# Antibody side chains at the surface of MsrB

The target is peptide methionine sulfoxide reductase MsrB: MEKIQKSDEEWKKILTPEQYRITRKRGTEAPFTGKYNRHKEKGVYRCASCGLELFGSETKFDSGSGWPSFWAPVKPENIQTEIDNSLSMERIEARCPRCGAHLGHVFDDGPPPSGKRYCINSAALDFKKKESPRHSP

The starting binder is an antibody Fv: VH: EVQLVQSGAEVKKPGSSVKVSCKASGYTFNSYSISWVRQAPGQGLEWMGEIIPGFDIIYYAQKFQGRVTITADESTSTAYMELSSLRSEDTAVYYCARLGLGYGRELAYWGQGTLVTVSS VL: NFMLTQPHSVSESPGKTVTISCTRSSGSIGRHTVQWYQQRPGSAPTTVIYRNTNRLSGVPDRFSGSIDSSSNSASLTISGLKTEDEADYYCQSLDKLRYRDVFGGGTKLTVL

Structure prediction before any mutation:
Amino acid sequence: MEKIQKSDEEWKKILTPEQYRITRKRGTEAPFTGKYNRHKEKGVYRCASCGLELFGSETKFDSGSGWPSFWAPVKPENIQTEIDNSLSMERIEARCPRCGAHLGHVFDDGPPPSGKRYCINSAALDFKKKESPRHSP
Amino acid sequence: EVQLVQSGAEVKKPGSSVKVSCKASGYTFNSYSISWVRQAPGQGLEWMGEIIPGFDIIYYAQKFQGRVTITADESTSTAYMELSSLRSEDTAVYYCARLGLGYGRELAYWGQGTLVTVSS
Amino acid sequence: NFMLTQPHSVSESPGKTVTISCTRSSGSIGRHTVQWYQQRPGSAPTTVIYRNTNRLSGVPDRFSGSIDSSSNSASLTISGLKTEDEADYYCQSLDKLRYRDVFGGGTKLTVL
């Protein structure tokens, strides 16, 4: 996977202030406020910063947490994990492996099929609606 | 009722491969991951990997990366674990296991185990 | 990477109480869920405790699970020991960093 590196100033010009705060400064959106929290359309959730496909709509579930939640990424390698000891607590951060965007955190209390929960900020995601199938020779 | 039925015991020579099957019944096959766990004689449980059937989502323990292949066949509701380049220390009972109905990582349903013996 | 360390064996008399420990080598035990399994000789493991403290349906209430953050450990406590409790016991937790289940080394419980 080819990495994307940009300066902080370049990211500020590309991202909205909220996207920048969340993805580059490891912020967290307020619960129940994100545009994808209750979003149920079929499609793919991409990294808001670089467009990498992260989660499919078929893995999204209602966790009751107030953030978009997924039980698995589209591919294991499309999510990078790191230890996060901020706020005097241990969590496992989920990051975009291509551009390093902070996405959210990983928990072990999710539903079947995986038993895992990726708790993701809406501002870190860009949804692409699934197009109707096309006949292709 | 949920059942996981595994293939029978096998005796293998070093350097060969083994493929263990795990036929699932009593539930919707694609709704739960299948994990593979082995246990050498007199030893503890060792997680090998898992597959989420119906999705191209497979996890492998790093120790087995490159030697293990985990697959699933939706049409027969059967998961497979293939271990290559067998050594004597691969002698173990191999289990498939499925998560419970609740949230989290409880392995609630287990196959009966498949003894694989690797000897020269 | 973390390990879950259990005593190799524990023993106690019928009617007494035993506690089996499961110590996590790195990271906070309280930030992860712990499962406990019982394994009788020749059989597959069966669930006793899931998500730290919940008994699986049909498991006697003399089995309990707990977490101690100060020792960074989980514990399985069996009160009113019976001879049928003689088995191997394993703790388990998910390594969220590497997406793998980690088992403790197992504890052989002998009921004298």

The site centres on an MsrB loop running from Asp108 to Lys116, with prolines at 111–113. The heavy chain meets this loop and reaches across to Trp71 and Pro76. The light chain meets Asp108, Glu90 and the strands carrying Thr81, Ile92 and Phe107.

Binder residues carry H: or L: for the heavy or light chain, and target residues have no prefix. Numbering is sequential along each chain. All structures and binding effects here are computed, not measured. Each design is compared with the incumbent, the best one so far.

## Design 1: L:K96L

Q: In which direction does L:K96L push predicted binding?

A: Upward, and this design becomes the incumbent. In CDR-L3, L:Lys96 lies against Ile92, Phe107 and Asp108. Leucine keeps those neighbours and adds Val106, so this largely hydrophobic patch probably prefers an uncharged partner. Elsewhere, H:Arg105 is no longer near the like-charged Lys116, while L:Tyr99 loses its Thr81 contact and its hydrogen bond to Tyr118.

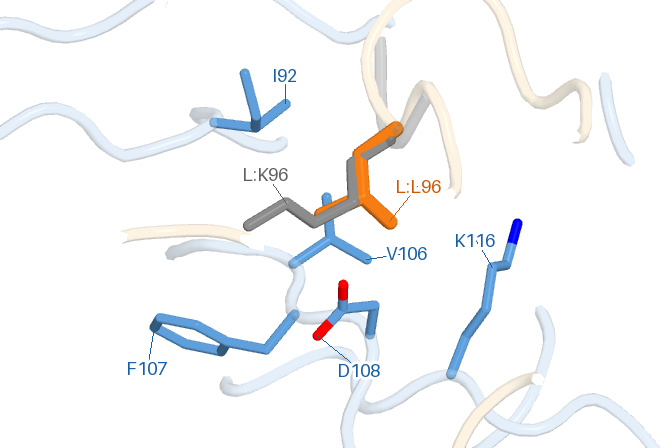
L:K96L, with the old side chain gray, the new one orange, and target residues Ile92, Val106, Phe107, Asp108 and Lys116 blue. Throughout, dashed lines are the polar contacts of just the one model drawn; the text goes by what most predictions agree on, which may be fewer bonds.

## Design 2: H:Y103D

Q: What does H:Y103D do to modelled affinity?

A: It lowers it sharply, so the incumbent stays. H:Tyr103 in CDR-H3 rests along Asp109, Gly110 and Pro111. With aspartate, the binder cannot be placed reliably. Losing the ring and bringing a negative charge near Asp109 are plausible causes.

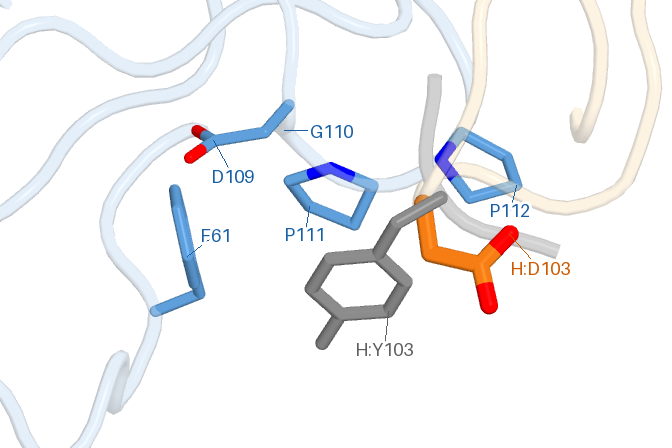
H:Y103D laid onto the incumbent's pose, with Phe61 and Asp109 through Pro112.

## Design 3: L:R31I

Q: True or false: L:R31I would boost predicted affinity?

A: False; it stays about level, and arginine remains. L:Arg31 in CDR-L1 touches Met89 and Glu90. Isoleucine touches Glu90, Arg91 and Ile92, but L:His32 loses its hydrogen bond to Glu90. The gains and losses may cancel.

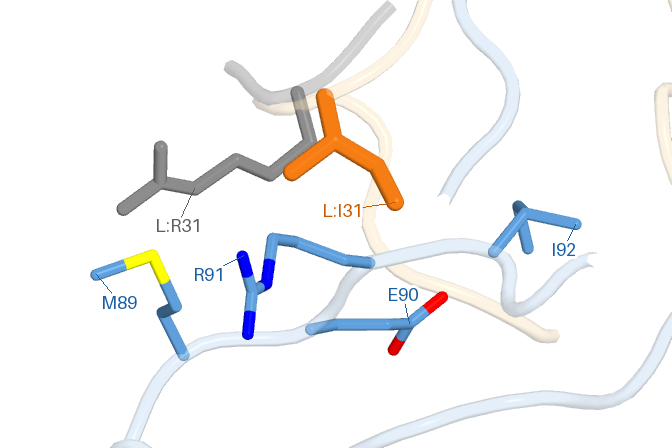
L:R31I beside Met89, Glu90, Arg91 and Ile92.

## Design 4: H:I57M

Q: Which way does H:I57M move computed binding?

A: Hardly anywhere, and the change is set aside. H:Ile57 in CDR-H2 leans on Pro76, and the longer methionine also reaches Ala72 and Val74. The cost of ordering a flexible side chain may offset that extra reach.

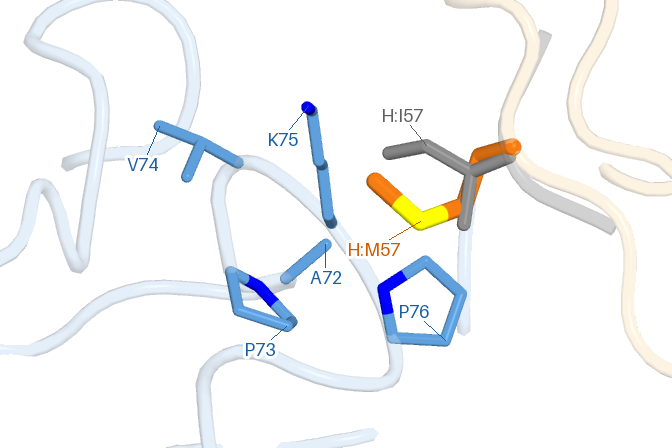
H:I57M beside the stretch from Ala72 to Pro76.

## Design 5: H:Y103Q

Q: Can you tell me what H:Y103Q does to predicted affinity?

A: It lowers it greatly, and tyrosine stays. No dependable pose emerges to show what replaces the ring's contacts with Asp109 through Pro111. Glutamine is neutral, so charge repulsion cannot explain both substitutions. The likelier common cause is losing a broad aromatic face, which suits glycine and proline surfaces.

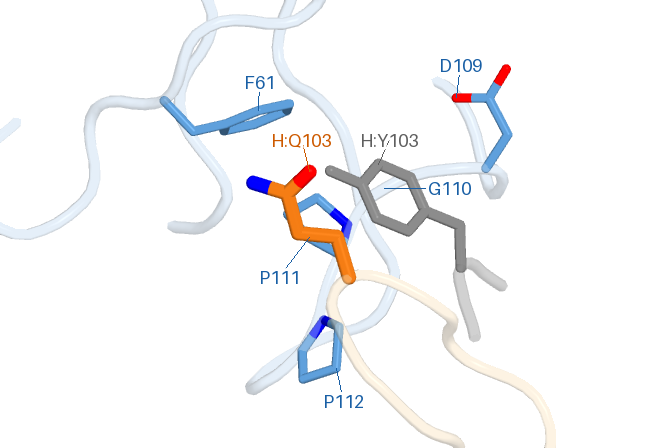
H:Y103Q superimposed on the incumbent's pose, with Phe61 and Asp109 through Pro112.

## Design 6: H:G104E

Q: True or false: H:G104E would strengthen modelled binding?

A: False; it falls steeply, and the incumbent holds. H:Gly104 in CDR-H3 forms a backbone-to-backbone hydrogen bond with Gly110, whereas the glutamate design has no trustworthy pose. Such a close approach may leave no room for a side chain, particularly an acidic one near Asp108 and Asp109.

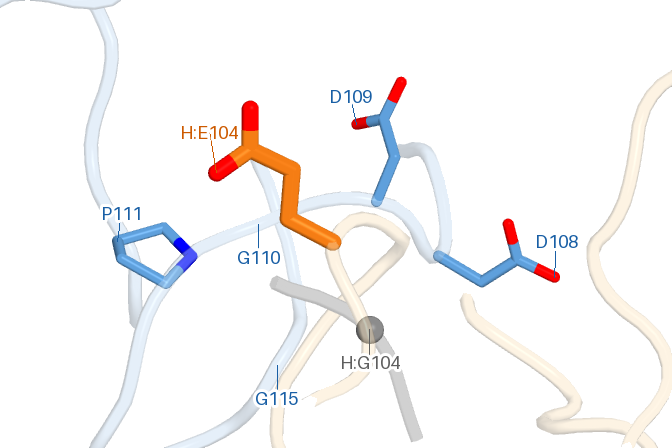
H:G104E laid onto the incumbent's pose, with Asp108 through Pro111 and Gly115.

## Design 7: H:Y32F

Q: In which direction does H:Y32F push expected binding?

A: Nowhere much, so tyrosine is kept. Either ring at this CDR-H1 position sits against Pro112, suggesting that the hydroxyl matters little. L:Tyr99 regains its Thr81 contact and Tyr118 hydrogen bond, while H:Tyr103 loses touch with Asp109.

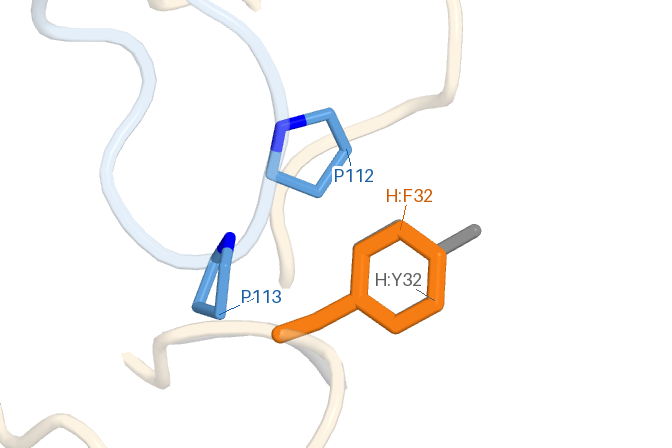
H:Y32F beside Pro112 and Pro113.

## Design 8: H:F55H

Q: What does H:F55H do to computed affinity?

A: It leaves it about the same, and the incumbent stands. H:Phe55 in CDR-H2 meets Glu58 and Trp71, while histidine retains only Trp71. The Glu58 contact seems to contribute little.

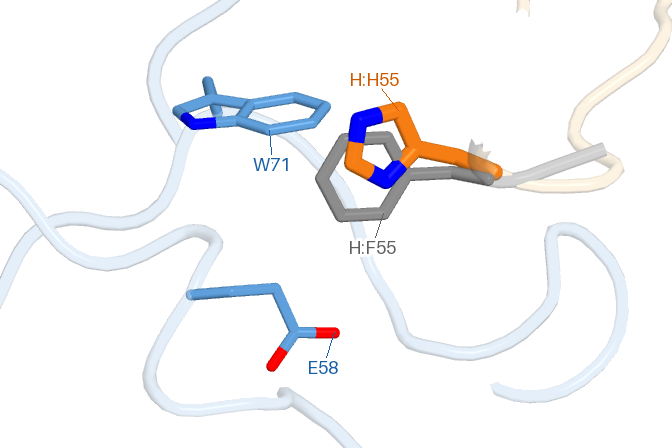
H:F55H beside Glu58 and Trp71.

## Design 9: L:H32S

Q: True or false: L:H32S would raise predicted affinity?

A: True, it goes up, and we have a new incumbent. L:His32 in CDR-L1 hydrogen-bonds to Glu90, whereas serine merely grazes Asp108. But look next door: L:Arg31 leaves Met89, forms a salt bridge with Glu90 and settles against Ile92. The smaller residue probably helps by making way for its neighbour.

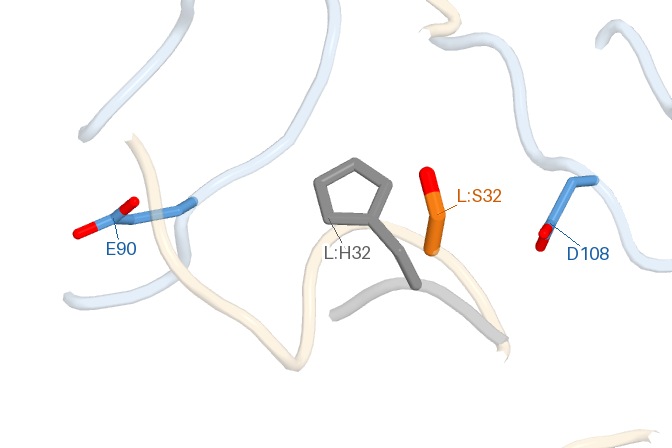
L:H32S with Glu90 and Asp108.

## Design 10: H:S33I

Q: Which way does H:S33I send modelled binding?

A: Downward, so serine stays. Both residues at this CDR-H1 position bond backbone to backbone with Pro113, but isoleucine lacks serine's additional hydrogen bond to that proline's backbone. The missing hydroxyl, the added bulk or both may be responsible.

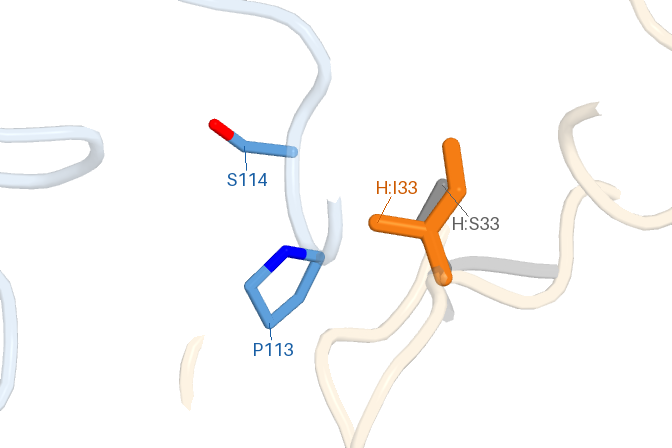
H:S33I beside Pro113 and Ser114.

## Design 11: L:Y99Q

Q: Can you tell me what L:Y99Q does to expected affinity?

A: It raises it, and the change joins the incumbent. L:Tyr99 in CDR-L3 simply rests against Lys116. Glutamine keeps that contact and hydrogen-bonds to Lys116 and Tyr118. Its flexible amide apparently fits these polar partners better than the rigid ring does.

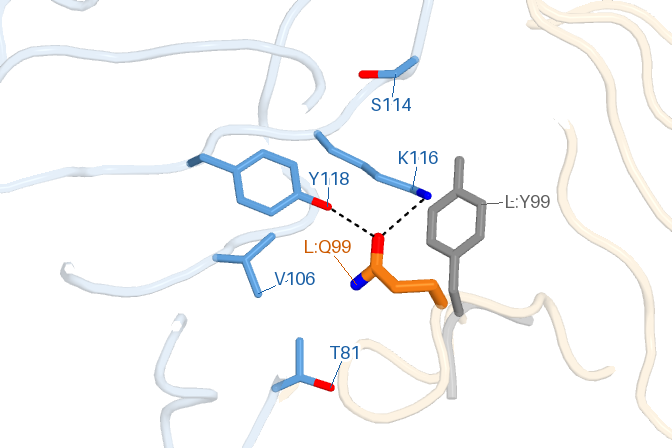
L:Y99Q with Thr81, Val106, Ser114, Lys116 and Tyr118.

## Design 12: L:R100E

Q: True or false: L:R100E would boost computed affinity?

A: True, it rises, and this design takes over as incumbent. Neither arginine nor glutamate at this CDR-L3 position touches MsrB consistently, so the contacts do not explain the gain.

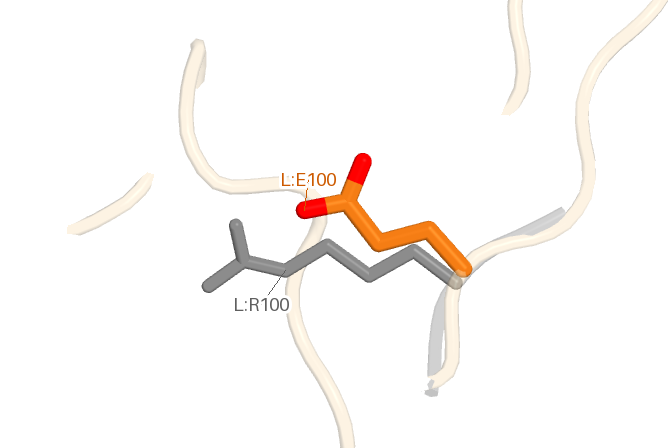
L:R100E, with no target residue close enough to draw.

## Design 13: H:F55H

Q: With the light chain now altered, in which direction does H:F55H push predicted binding?

A: Again it stays roughly put, and phenylalanine remains. Histidine once more keeps Trp71 and gives up Glu58, which supports the idea that either ring serves here.

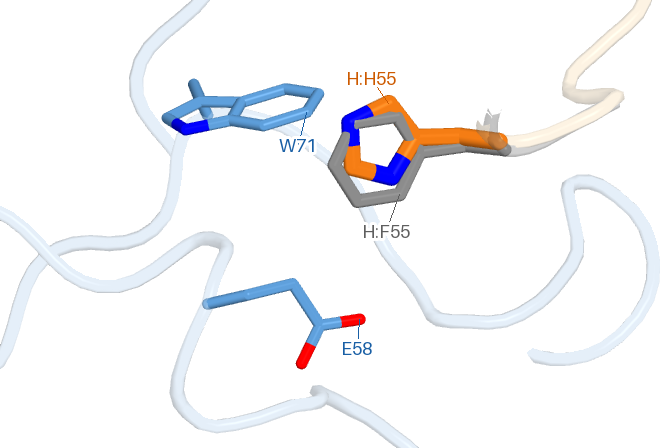
H:F55H with target residues Glu58 and Trp71.

## Design 14: H:I58W

Q: What does H:I58W do to modelled affinity?

A: It leaves it essentially unchanged, and the change is dropped. H:Ile58 in CDR-H2 only brushes Pro76, and tryptophan does no more. The added bulk presumably lies outside the interface.

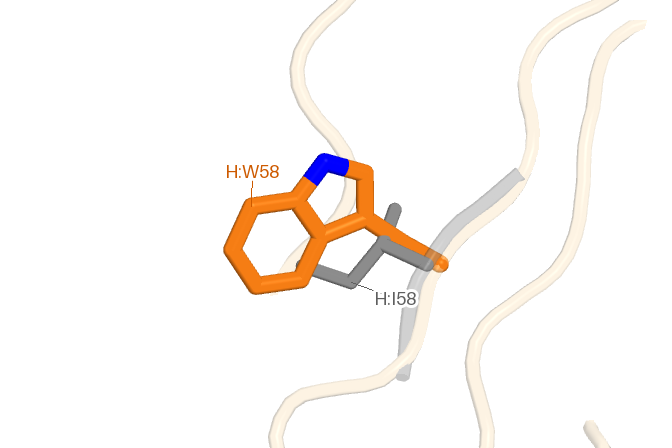
H:I58W, with no target residue near enough to show.

## Design 15: H:L99V

Q: True or false: H:L99V would improve predicted affinity?

A: False; it stays about level, and the incumbent is retained. H:Leu99 in CDR-H3 presses on Ser114, while the shorter valine just skims Pro113 and Ser114. H:Arg105 gains contact with Asp108 and Lys116, but H:Ile52 loses Ser114, H:Tyr103 loses Asp109 and L:Leu94 loses Asp108. These shifts appear to balance.

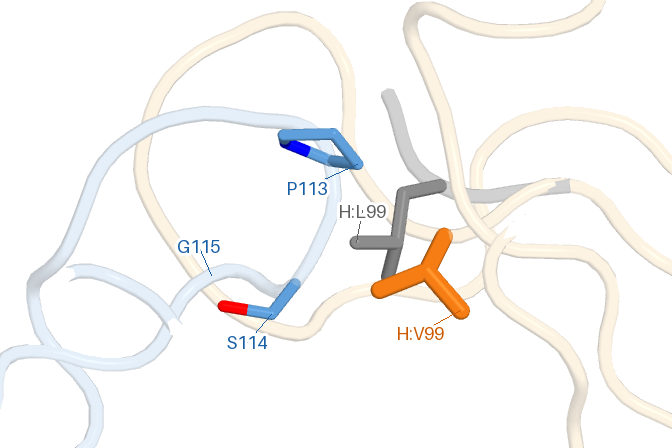
H:L99V beside Pro113, Ser114 and Gly115.

## The resulting design

The best design overall carries L:H32S/L:K96L/L:Y99Q/L:R100E. It is predicted to bind far better than the start, and its interface is modelled with confidence.

Its sequence is: VH: EVQLVQSGAEVKKPGSSVKVSCKASGYTFNSYSISWVRQAPGQGLEWMGEIIPGFDIIYYAQKFQGRVTITADESTSTAYMELSSLRSEDTAVYYCARLGLGYGRELAYWGQGTLVTVSS VL: NFMLTQPHSVSESPGKTVTISCTRSSGSIGRSTVQWYQQRPGSAPTTVIYRNTNRLSGVPDRFSGSIDSSSNSASLTISGLKTEDEADYYCQSLDLLRQEDVFGGGTKLTVL

In this complex H:Glu50 forms a salt bridge with Lys116, and H:Ser33 holds Pro113 through its backbone alone. Neither difference can be assigned to a particular change.

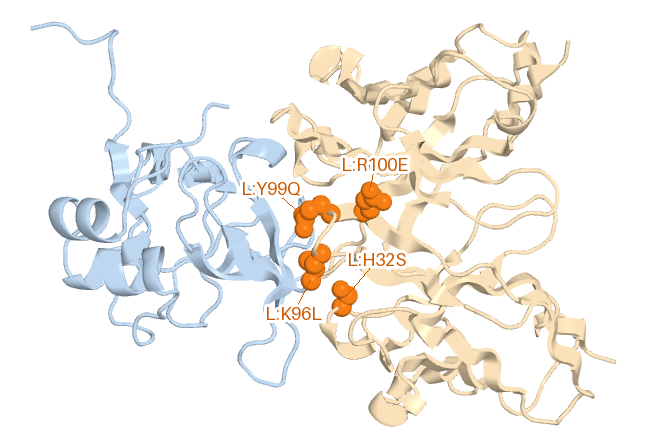
The whole complex, with MsrB pale blue, the binder pale orange and the side chains of L:H32S/L:K96L/L:Y99Q/L:R100E as orange spheres.

## What MsrB wants from a binder

Along the proline-rich loop, the predictions favor an aromatic H:Tyr103, a glycine at H:104 and a small H:Ser33. On the light chain, they favor hydrophobic L:Leu96 against Ile92, Val106 and Phe107, and the amide of L:Gln99 beside Lys116 and Tyr118. A small L:Ser32 seems to let L:Arg31 pair with Glu90, while L:Glu100 is preferred for reasons the contacts leave open.

Similar rings are tolerated at H:32 and H:55, as is valine at H:99, but larger side chains at H:57 and H:58 bring no predicted benefit. The changes to avoid are those that appear to strip or crowd the contact with the target loop: a smaller polar or acidic residue at H:103, glutamate at H:104 and branched bulk at H:33.